# Fitting an antibody Fv to PRTRC system protein C

A binder at this site must meet two kinds of chemistry at once. The target, PRTRC system protein C from Chloroflexota, presents a strand that runs into an acidic loop, and beside it a helical surface bearing aliphatic and aromatic side chains. Carboxylates need polar partners when they give up their water, whereas nonpolar groups need a close fit.

Target sequence: MTERTNDTQPRIFKTGSTTITEDESTSGLTAEQVRDVLKYQFPEVANATINTRTTHDGQEIIEFLPKPGRKG

Starting heavy-chain and light-chain variable domains: VH: QVQLQESGPGLVKPSQTLSLTCSFSGFSINTPNYYYGWIRQPSGKGLEWLAYIDSDDDTDYNPSLKSRLTISKDTSKNQVSLKITSVTAADTAVYFCARVRLLIASYWGQGTLVTVSS VL: DIQMTQSTSSLSASVGDRVTITCRASQRIDNGVAWYQQKPGKAVKLLIYYDKYLYSGVPSRFSGSGSGTDYTLTISSLQQEDFATYFCQQLGSNPRTFGQGTKLEIK

Folding the sequences together gives this model.
Amino acid sequence: MTERTNDTQPRIFKTGSTTITEDESTSGLTAEQVRDVLKYQFPEVANATINTRTTHDGQEIIEFLPKPGRKG
Amino acid sequence: QVQLQESGPGLVKPSQTLSLTCSFSGFSINTPNYYYGWIRQPSGKGLEWLAYIDSDDDTDYNPSLKSRLTISKDTSKNQVSLKITSVTAADTAVYFCARVRLLIASYWGQGTLVTVSS
Amino acid sequence: DIQMTQSTSSLSASVGDRVTITCRASQRIDNGVAWYQQKPGKAVKLLIYYDKYLYSGVPSRFSGSGSGTDYTLTISSLQQEDFATYFCQQLGSNPRTFGQGTKLEIK
């Protein structure tokens, strides 16, 4: 008997005021690889600091935070 | 599940306007950070992108065809449309619509054949 | 415009073979390439994007590599279902052009 396993929740990516729910285009990528592909649509992400956190419900959130003193 | 379905006239006479519609199900075209595009393939030939439209109605057109193309969205019908004016036999192709994120077209329709013939 | 050239239009191979399909850009590409699989009457499928990232659900026998102007798609052990036409697409600048395609035929 094959038990159906739950899919993992899609990760949430945050950059500035933008929040993106992951789809298949980022599934399986590390946070650094996600930064690498997101920069083509969100250039501010290219040099961002990565912060990863998990909510109580197990939702993974990846934040791309601008580095201090270089935005201008 | 996300599905895209092209609809077109099948046969169009030279000099007329070709109108194509892409209907989305399982996904709202009002979702931010996606683009919607049209790509065509003449028989036995390669793929040629035609136009893209994003969630903010910003458009981008293949420069060689720009004067003849109009892309638009109807969010109430969940549809993306393309018009090509002044068609000739060179416009005979299978026409695909696609959903794009991060510059990559991960969802395509099955295509609709349009033949331009007298 | 950046032209993408797939120098081989048709390629024959047997199940189990390692197959490499190449794509050359007319100038350097900053954002790399995507690779697509097309079968008659079917929606086109994305396989590889930004040179080397495997799209979700694509078998691991597919891989991509390259830089600058030269890019490859590799199938490490060809399967019967891999009979198809393969296209590259440059992602660097508009218009984001496609290669002409390489038809892979299974003996």

Residues are numbered sequentially along each chain, not by an antibody convention. The structures and effects on binding are a prediction model's plausible guesses, and none has been measured. Each round makes one or two replacements in the parent, meaning the best design so far.

Round 1. Heavy-chain R101K with light-chain Y53F is predicted to bind more loosely than the parent. The CDR-H3 arginine forms a salt bridge with target D23 and a hydrogen bond to the backbone of target T21. The CDR-L2 tyrosine lies against target L29, Q33 and V37 and hydrogen-bonds to D36. Lysine has fewer donors than arginine and phenylalanine lacks the hydroxyl, so either could be responsible, but the variant yields no reliable model to inspect.

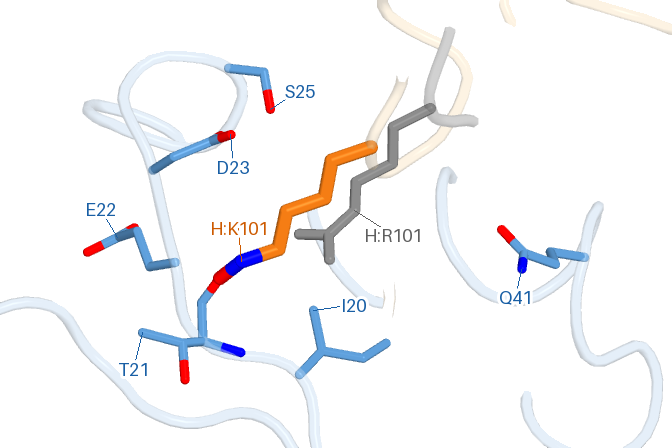
Heavy-chain R101K, with the old side chain gray, the new one orange, and target residues including T21 and D23 blue. Dashes in these pictures mark polar contacts in a single prediction; the text counts only contacts that most of the models share.

Round 2. When light-chain L54V/Y55F is put into CDR-L2, predicted affinity rises. Position 54 makes no lasting contact with the target before or after, and either ring at 55 rests on target E24 and S25. The contacts therefore leave the gain unexplained. Both replacements pass into the new parent.

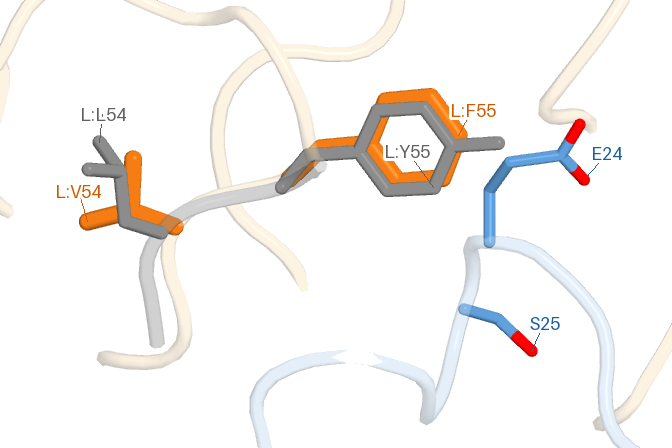
Light-chain L54V/Y55F with target E24 and S25.

Round 3. The light-chain D30Y/Y50P mutant is expected to bind less avidly than the parent. Position 30 loses a glancing contact with target Y40, while proline at 50 still meets target V37 and Y40. Among other shifts, the hydrogen bond to target E24 passes from heavy-chain Y107 to S106, and light-chain F55 leaves target S25. Proline may distort CDR-L2, but the two effects cannot be separated.

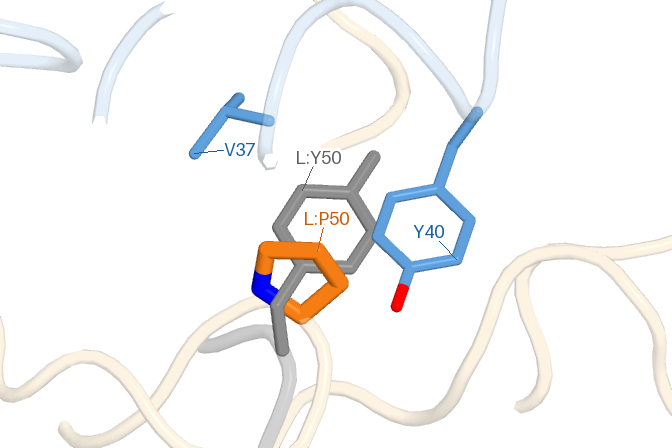
Light-chain Y50P with target V37 and Y40.

Round 4. The heavy-chain Y34R variant is predicted to bind far less strongly. The parent's CDR-H1 tyrosine lies against target D23 and hydrogen-bonds to it, whereas the variant cannot be placed on the target with confidence. Arginine looks a natural partner for aspartate, but heavy-chain R99 and R101 already serve this one, and tyrosine's fit may matter more than another charge.

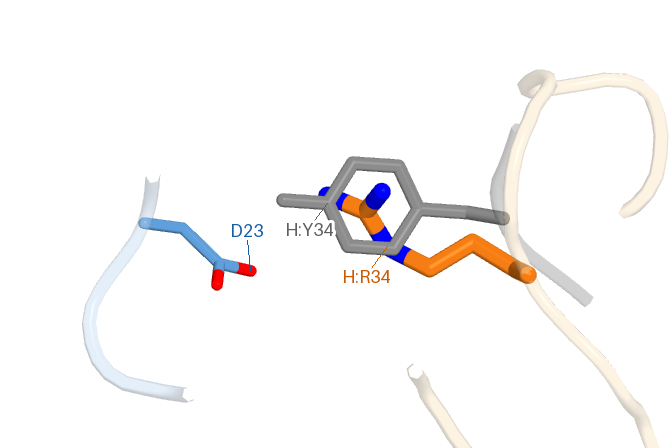
Heavy-chain Y34R with target D23.

Round 5. Light-chain D51N is about level with the parent in predicted binding. Neither side chain at this CDR-L2 position keeps contact with the target, which may be why removing the charge matters so little. The parent keeps its aspartate.

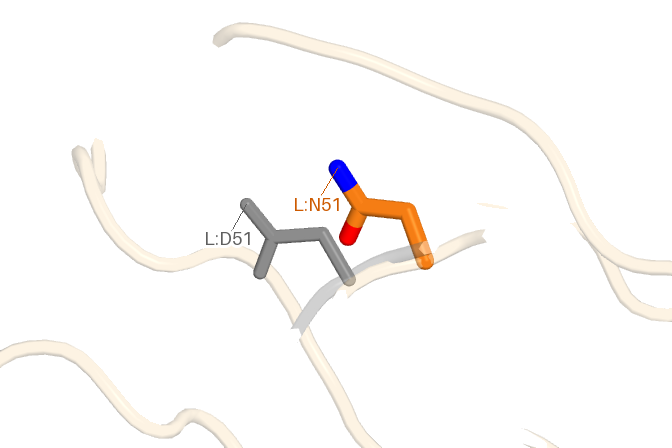
Light-chain D51N, with no target residue near enough to draw.

Round 6. With heavy-chain L102D and light-chain Y49N in the binder, predicted affinity falls steeply. In the parent, the CDR-H3 leucine touches target L38, and the framework tyrosine sits against target S25 and bonds to its backbone. No dependable complex emerges for the variant. A charge beside a nonpolar residue could be costly, as could an asparagine too short to reach that backbone.

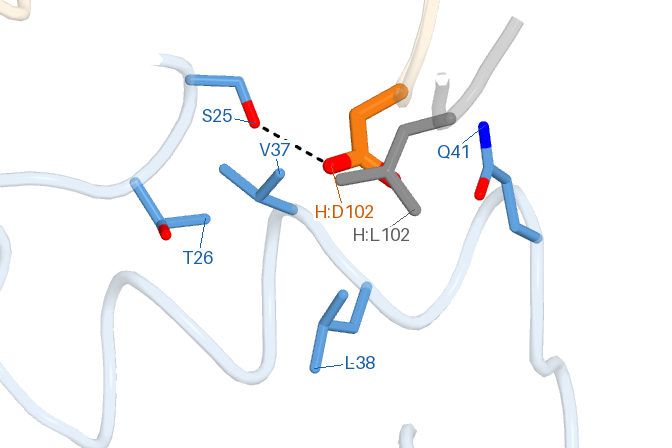
Heavy-chain L102D with target residues including V37, L38 and Q41.

Round 7. The light-chain Y53E mutant is expected to bind much less avidly than the parent. Tyrosine both covers target L29, Q33 and V37 and bonds to D36. The mutant's binding geometry is uncertain, but glutamate presumably gives up the nonpolar cover and brings a like charge toward the target's aspartate.

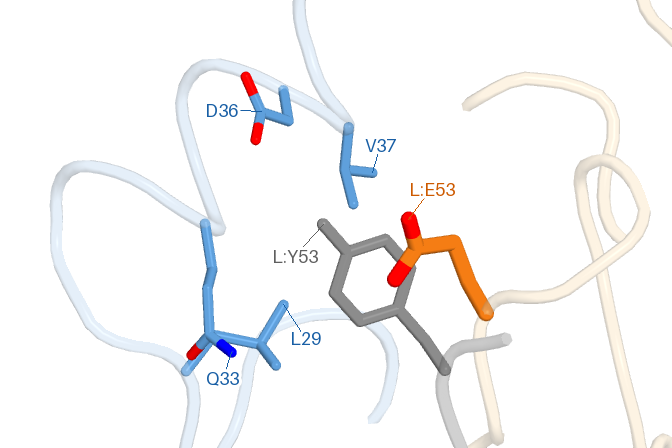
Light-chain Y53E with target L29, Q33, D36 and V37.

Round 8. The light-chain G32A variant is predicted to bind far more strongly. The CDR-L1 glycine has no consistent contact, whereas alanine's methyl group rests against target Y40. The backbone of light-chain D30 also gains a hydrogen bond to Y40, as light-chain N31 eases away from it. One methyl group appears to fill a gap and help seat the loop. This variant becomes the parent.

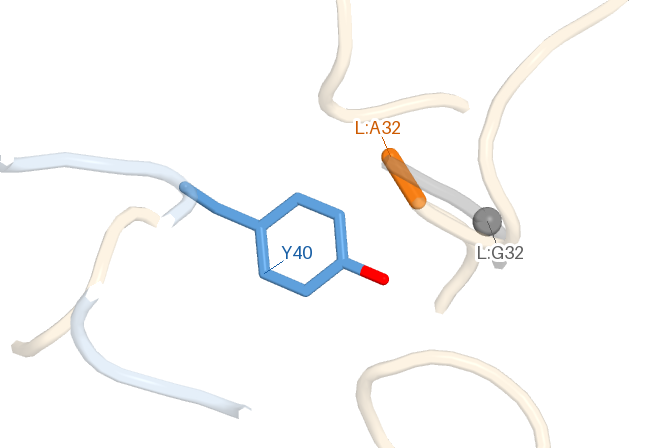
Light-chain G32A with target Y40.

Round 9. Heavy-chain P32I with light-chain A32G is computed to give a much looser complex than the parent. Restoring glycine removes both the methyl contact and the backbone hydrogen bond to target Y40. The isoleucine only grazes target T18 and T19, while heavy-chain N33 trades its contacts with target T19 and I20 for a hydrogen bond to T18. Undoing round 8 could account for the loss, though the isoleucine's share is unknown.

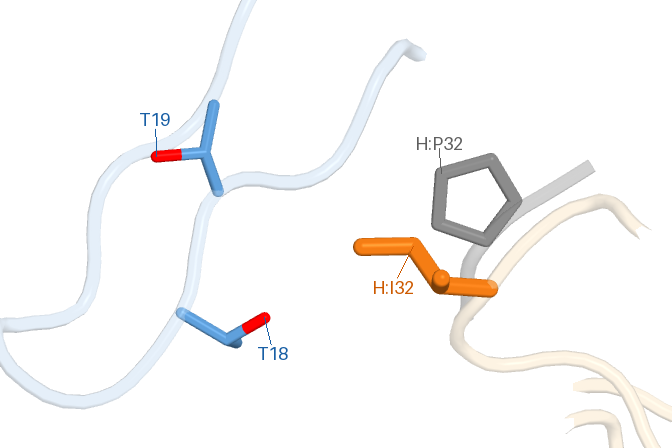
Heavy-chain P32I with target T18 and T19.

Round 10. When heavy-chain Y34N is introduced, modelled affinity falls. Asparagine can donate a hydrogen bond but is apparently too short, since the bond to target D23 disappears. Heavy-chain L102 also parts from target L38, and a new contact between light-chain Y49 and target V37 does not seem to compensate.

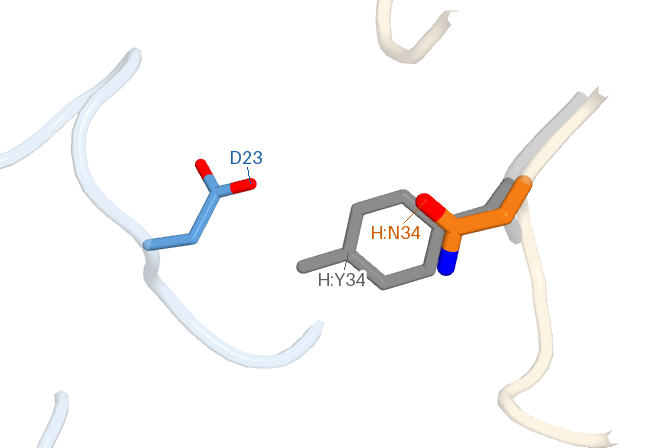
Heavy-chain Y34N with target D23.

Round 11. The mutant carrying heavy-chain Y34H and light-chain D30M is expected to bind less avidly than the parent. Histidine also fails to engage target D23, and heavy-chain N33 slips off target I20. Methionine preserves the hydrogen bond to target Y40, as befits a bond made by the binder's backbone. Suspicion thus falls on the histidine, although it is not tested alone.

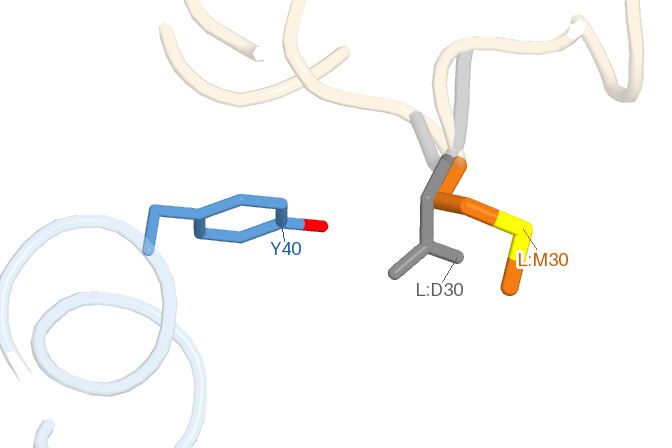
Light-chain D30M with target Y40.

Round 12. The variant with heavy-chain R101L and light-chain N31D is predicted to bind much less strongly. Leucine touches target I20 and D23 but supplies neither the salt bridge to D23 nor the hydrogen bond to the T21 backbone. Light-chain position 31 merely brushes target Y40 in both designs. The lost polar bonds are the likelier cause, but the added negative charge may contribute.

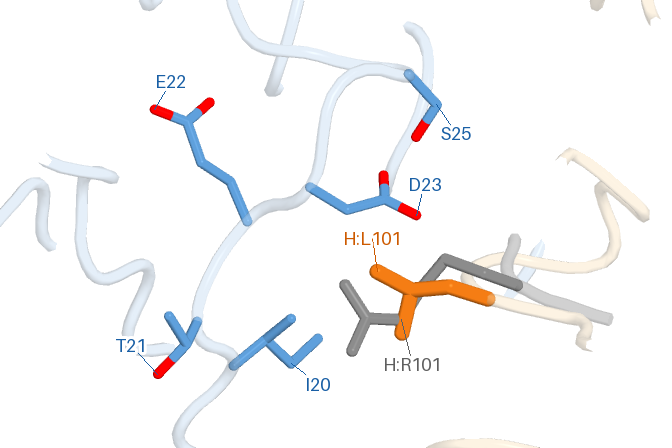
Heavy-chain R101L with target residues including I20, T21 and D23.

Round 13. Heavy-chain Y107F with light-chain Y53M is computed to bind more loosely than the parent. Phenylalanine still lies on target E24, and methionine on target L29, Q33 and V37, but the hydrogen bonds to target E24 and D36 are gone. Because the packing partners are unchanged, at least one of the two hydroxyl groups appears to matter.

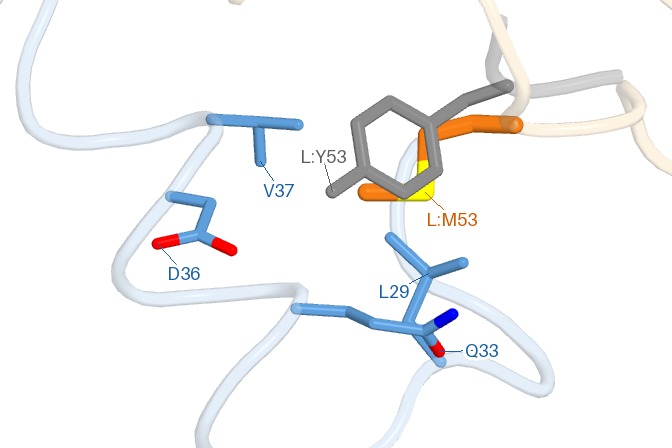
Light-chain Y53M with target L29, Q33, D36 and V37.

Round 14. When light-chain F55Y goes into the binder, predicted affinity holds. The ring stays on target E24 and S25 and adds a hydrogen bond to E24, which perhaps only repays the cost of displacing water. This hints that light-chain L54V mattered in round 2, although the parent has since changed. Phenylalanine is retained.

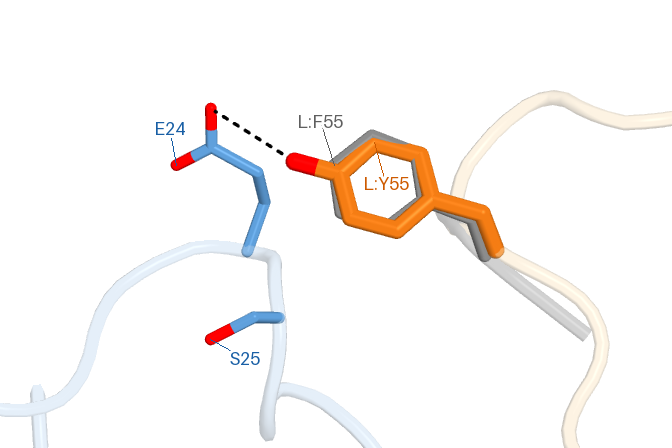
Light-chain F55Y with target E24 and S25.

Round 15. The mutant combining heavy-chain Y35A and light-chain F55Q is expected to bind less avidly than the parent. Alanine gives up only a marginal contact with target Q41. Glutamine stays against target S25 and gains a hydrogen bond to it, but no longer covers target E24. Losing the ring at 55 is a plausible cause, though the paired change cannot establish it.

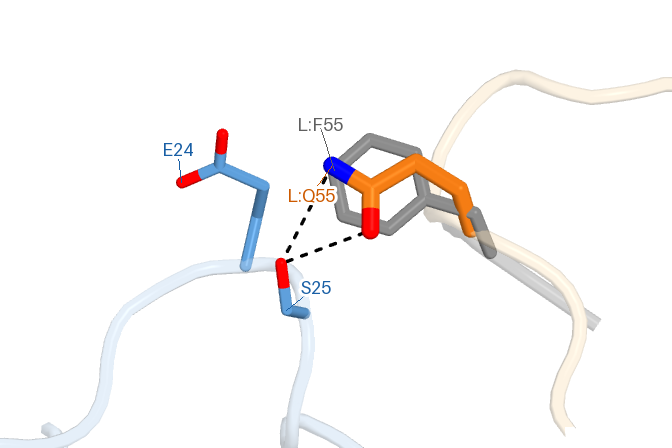
Light-chain F55Q with target E24 and S25.

Round 16. The light-chain N31V variant is predicted to bind far less strongly. Valine presses against target Y40 where asparagine only skims it, and the hydrogen bond from the light-chain D30 backbone to Y40 is lost. As in rounds 8 and 9, close packing by position 31 and that bond appear to be alternatives. The branched side chain may unseat the loop.

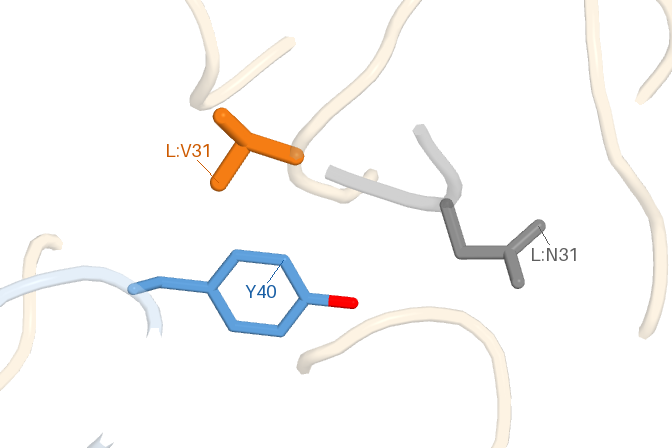
Light-chain N31V with target Y40, the old binder superimposed on the new pose.

Round 17. Heavy-chain Y35G/S106T is predicted to bind more tightly than the parent. Glycine in CDR-H1 drops the faint contact with target Q41, and neither serine nor threonine at 106 in CDR-H3 holds a contact with the target. The contacts do not explain the gain, and neither replacement can be credited alone. Both are kept.

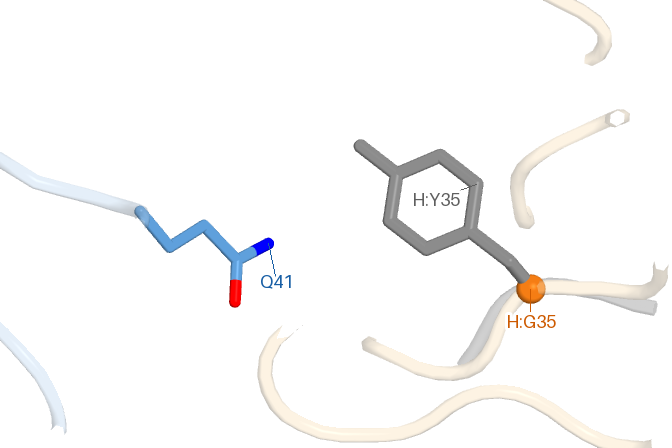
Heavy-chain Y35G with target Q41.

The design from round 17 is the best overall and is predicted to bind far more strongly than the starting Fv. It carries heavy-chain Y35G/S106T and light-chain G32A/L54V/Y55F.

Final sequences: VH: QVQLQESGPGLVKPSQTLSLTCSFSGFSINTPNYGYGWIRQPSGKGLEWLAYIDSDDDTDYNPSLKSRLTISKDTSKNQVSLKITSVTAADTAVYFCARVRLLIATYWGQGTLVTVSS VL: DIQMTQSTSSLSASVGDRVTITCRASQRIDNAVAWYQQKPGKAVKLLIYYDKYVFSGVPSRFSGSGSGTDYTLTISSLQQEDFATYFCQQLGSNPRTFGQGTKLEIK

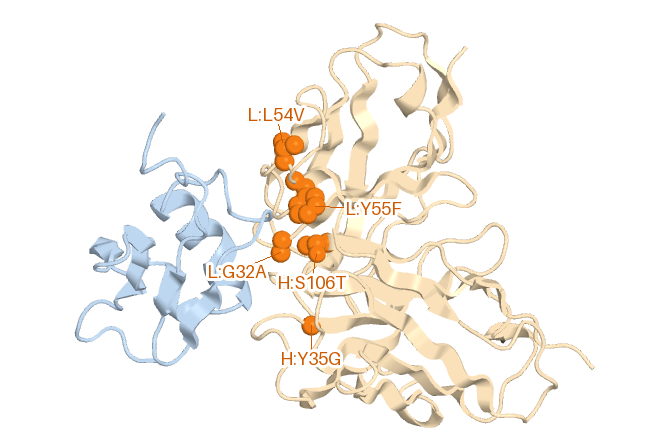
The final complex, with the target pale blue, the binder pale orange, and side chains that differ from the start as orange spheres.

At the target's acidic loop, the predictions favor hydrogen-bond donors with long reach. Heavy-chain Y34, R99 and R101 converge on target D23, while heavy-chain R99 and Y107 meet target E24, which is also covered by an aromatic ring, either phenylalanine or tyrosine, at light-chain 55. Heavy-chain N33 and R101 and light-chain Y49 bond to the target's backbone.

On the helical surface, they favor light-chain Y53, which combines nonpolar cover with a bond to target D36, and a small methyl group at light-chain 32 against target Y40, with light-chain Y50 alongside. They disfavor arginine or a shorter polar residue at heavy-chain 34, an acid at light-chain 53, valine at light-chain 31 and glycine at light-chain 32. On the weaker evidence of paired replacements, they also favor leaving heavy-chain R101 and L102 and light-chain Y49 and Y50 as they are.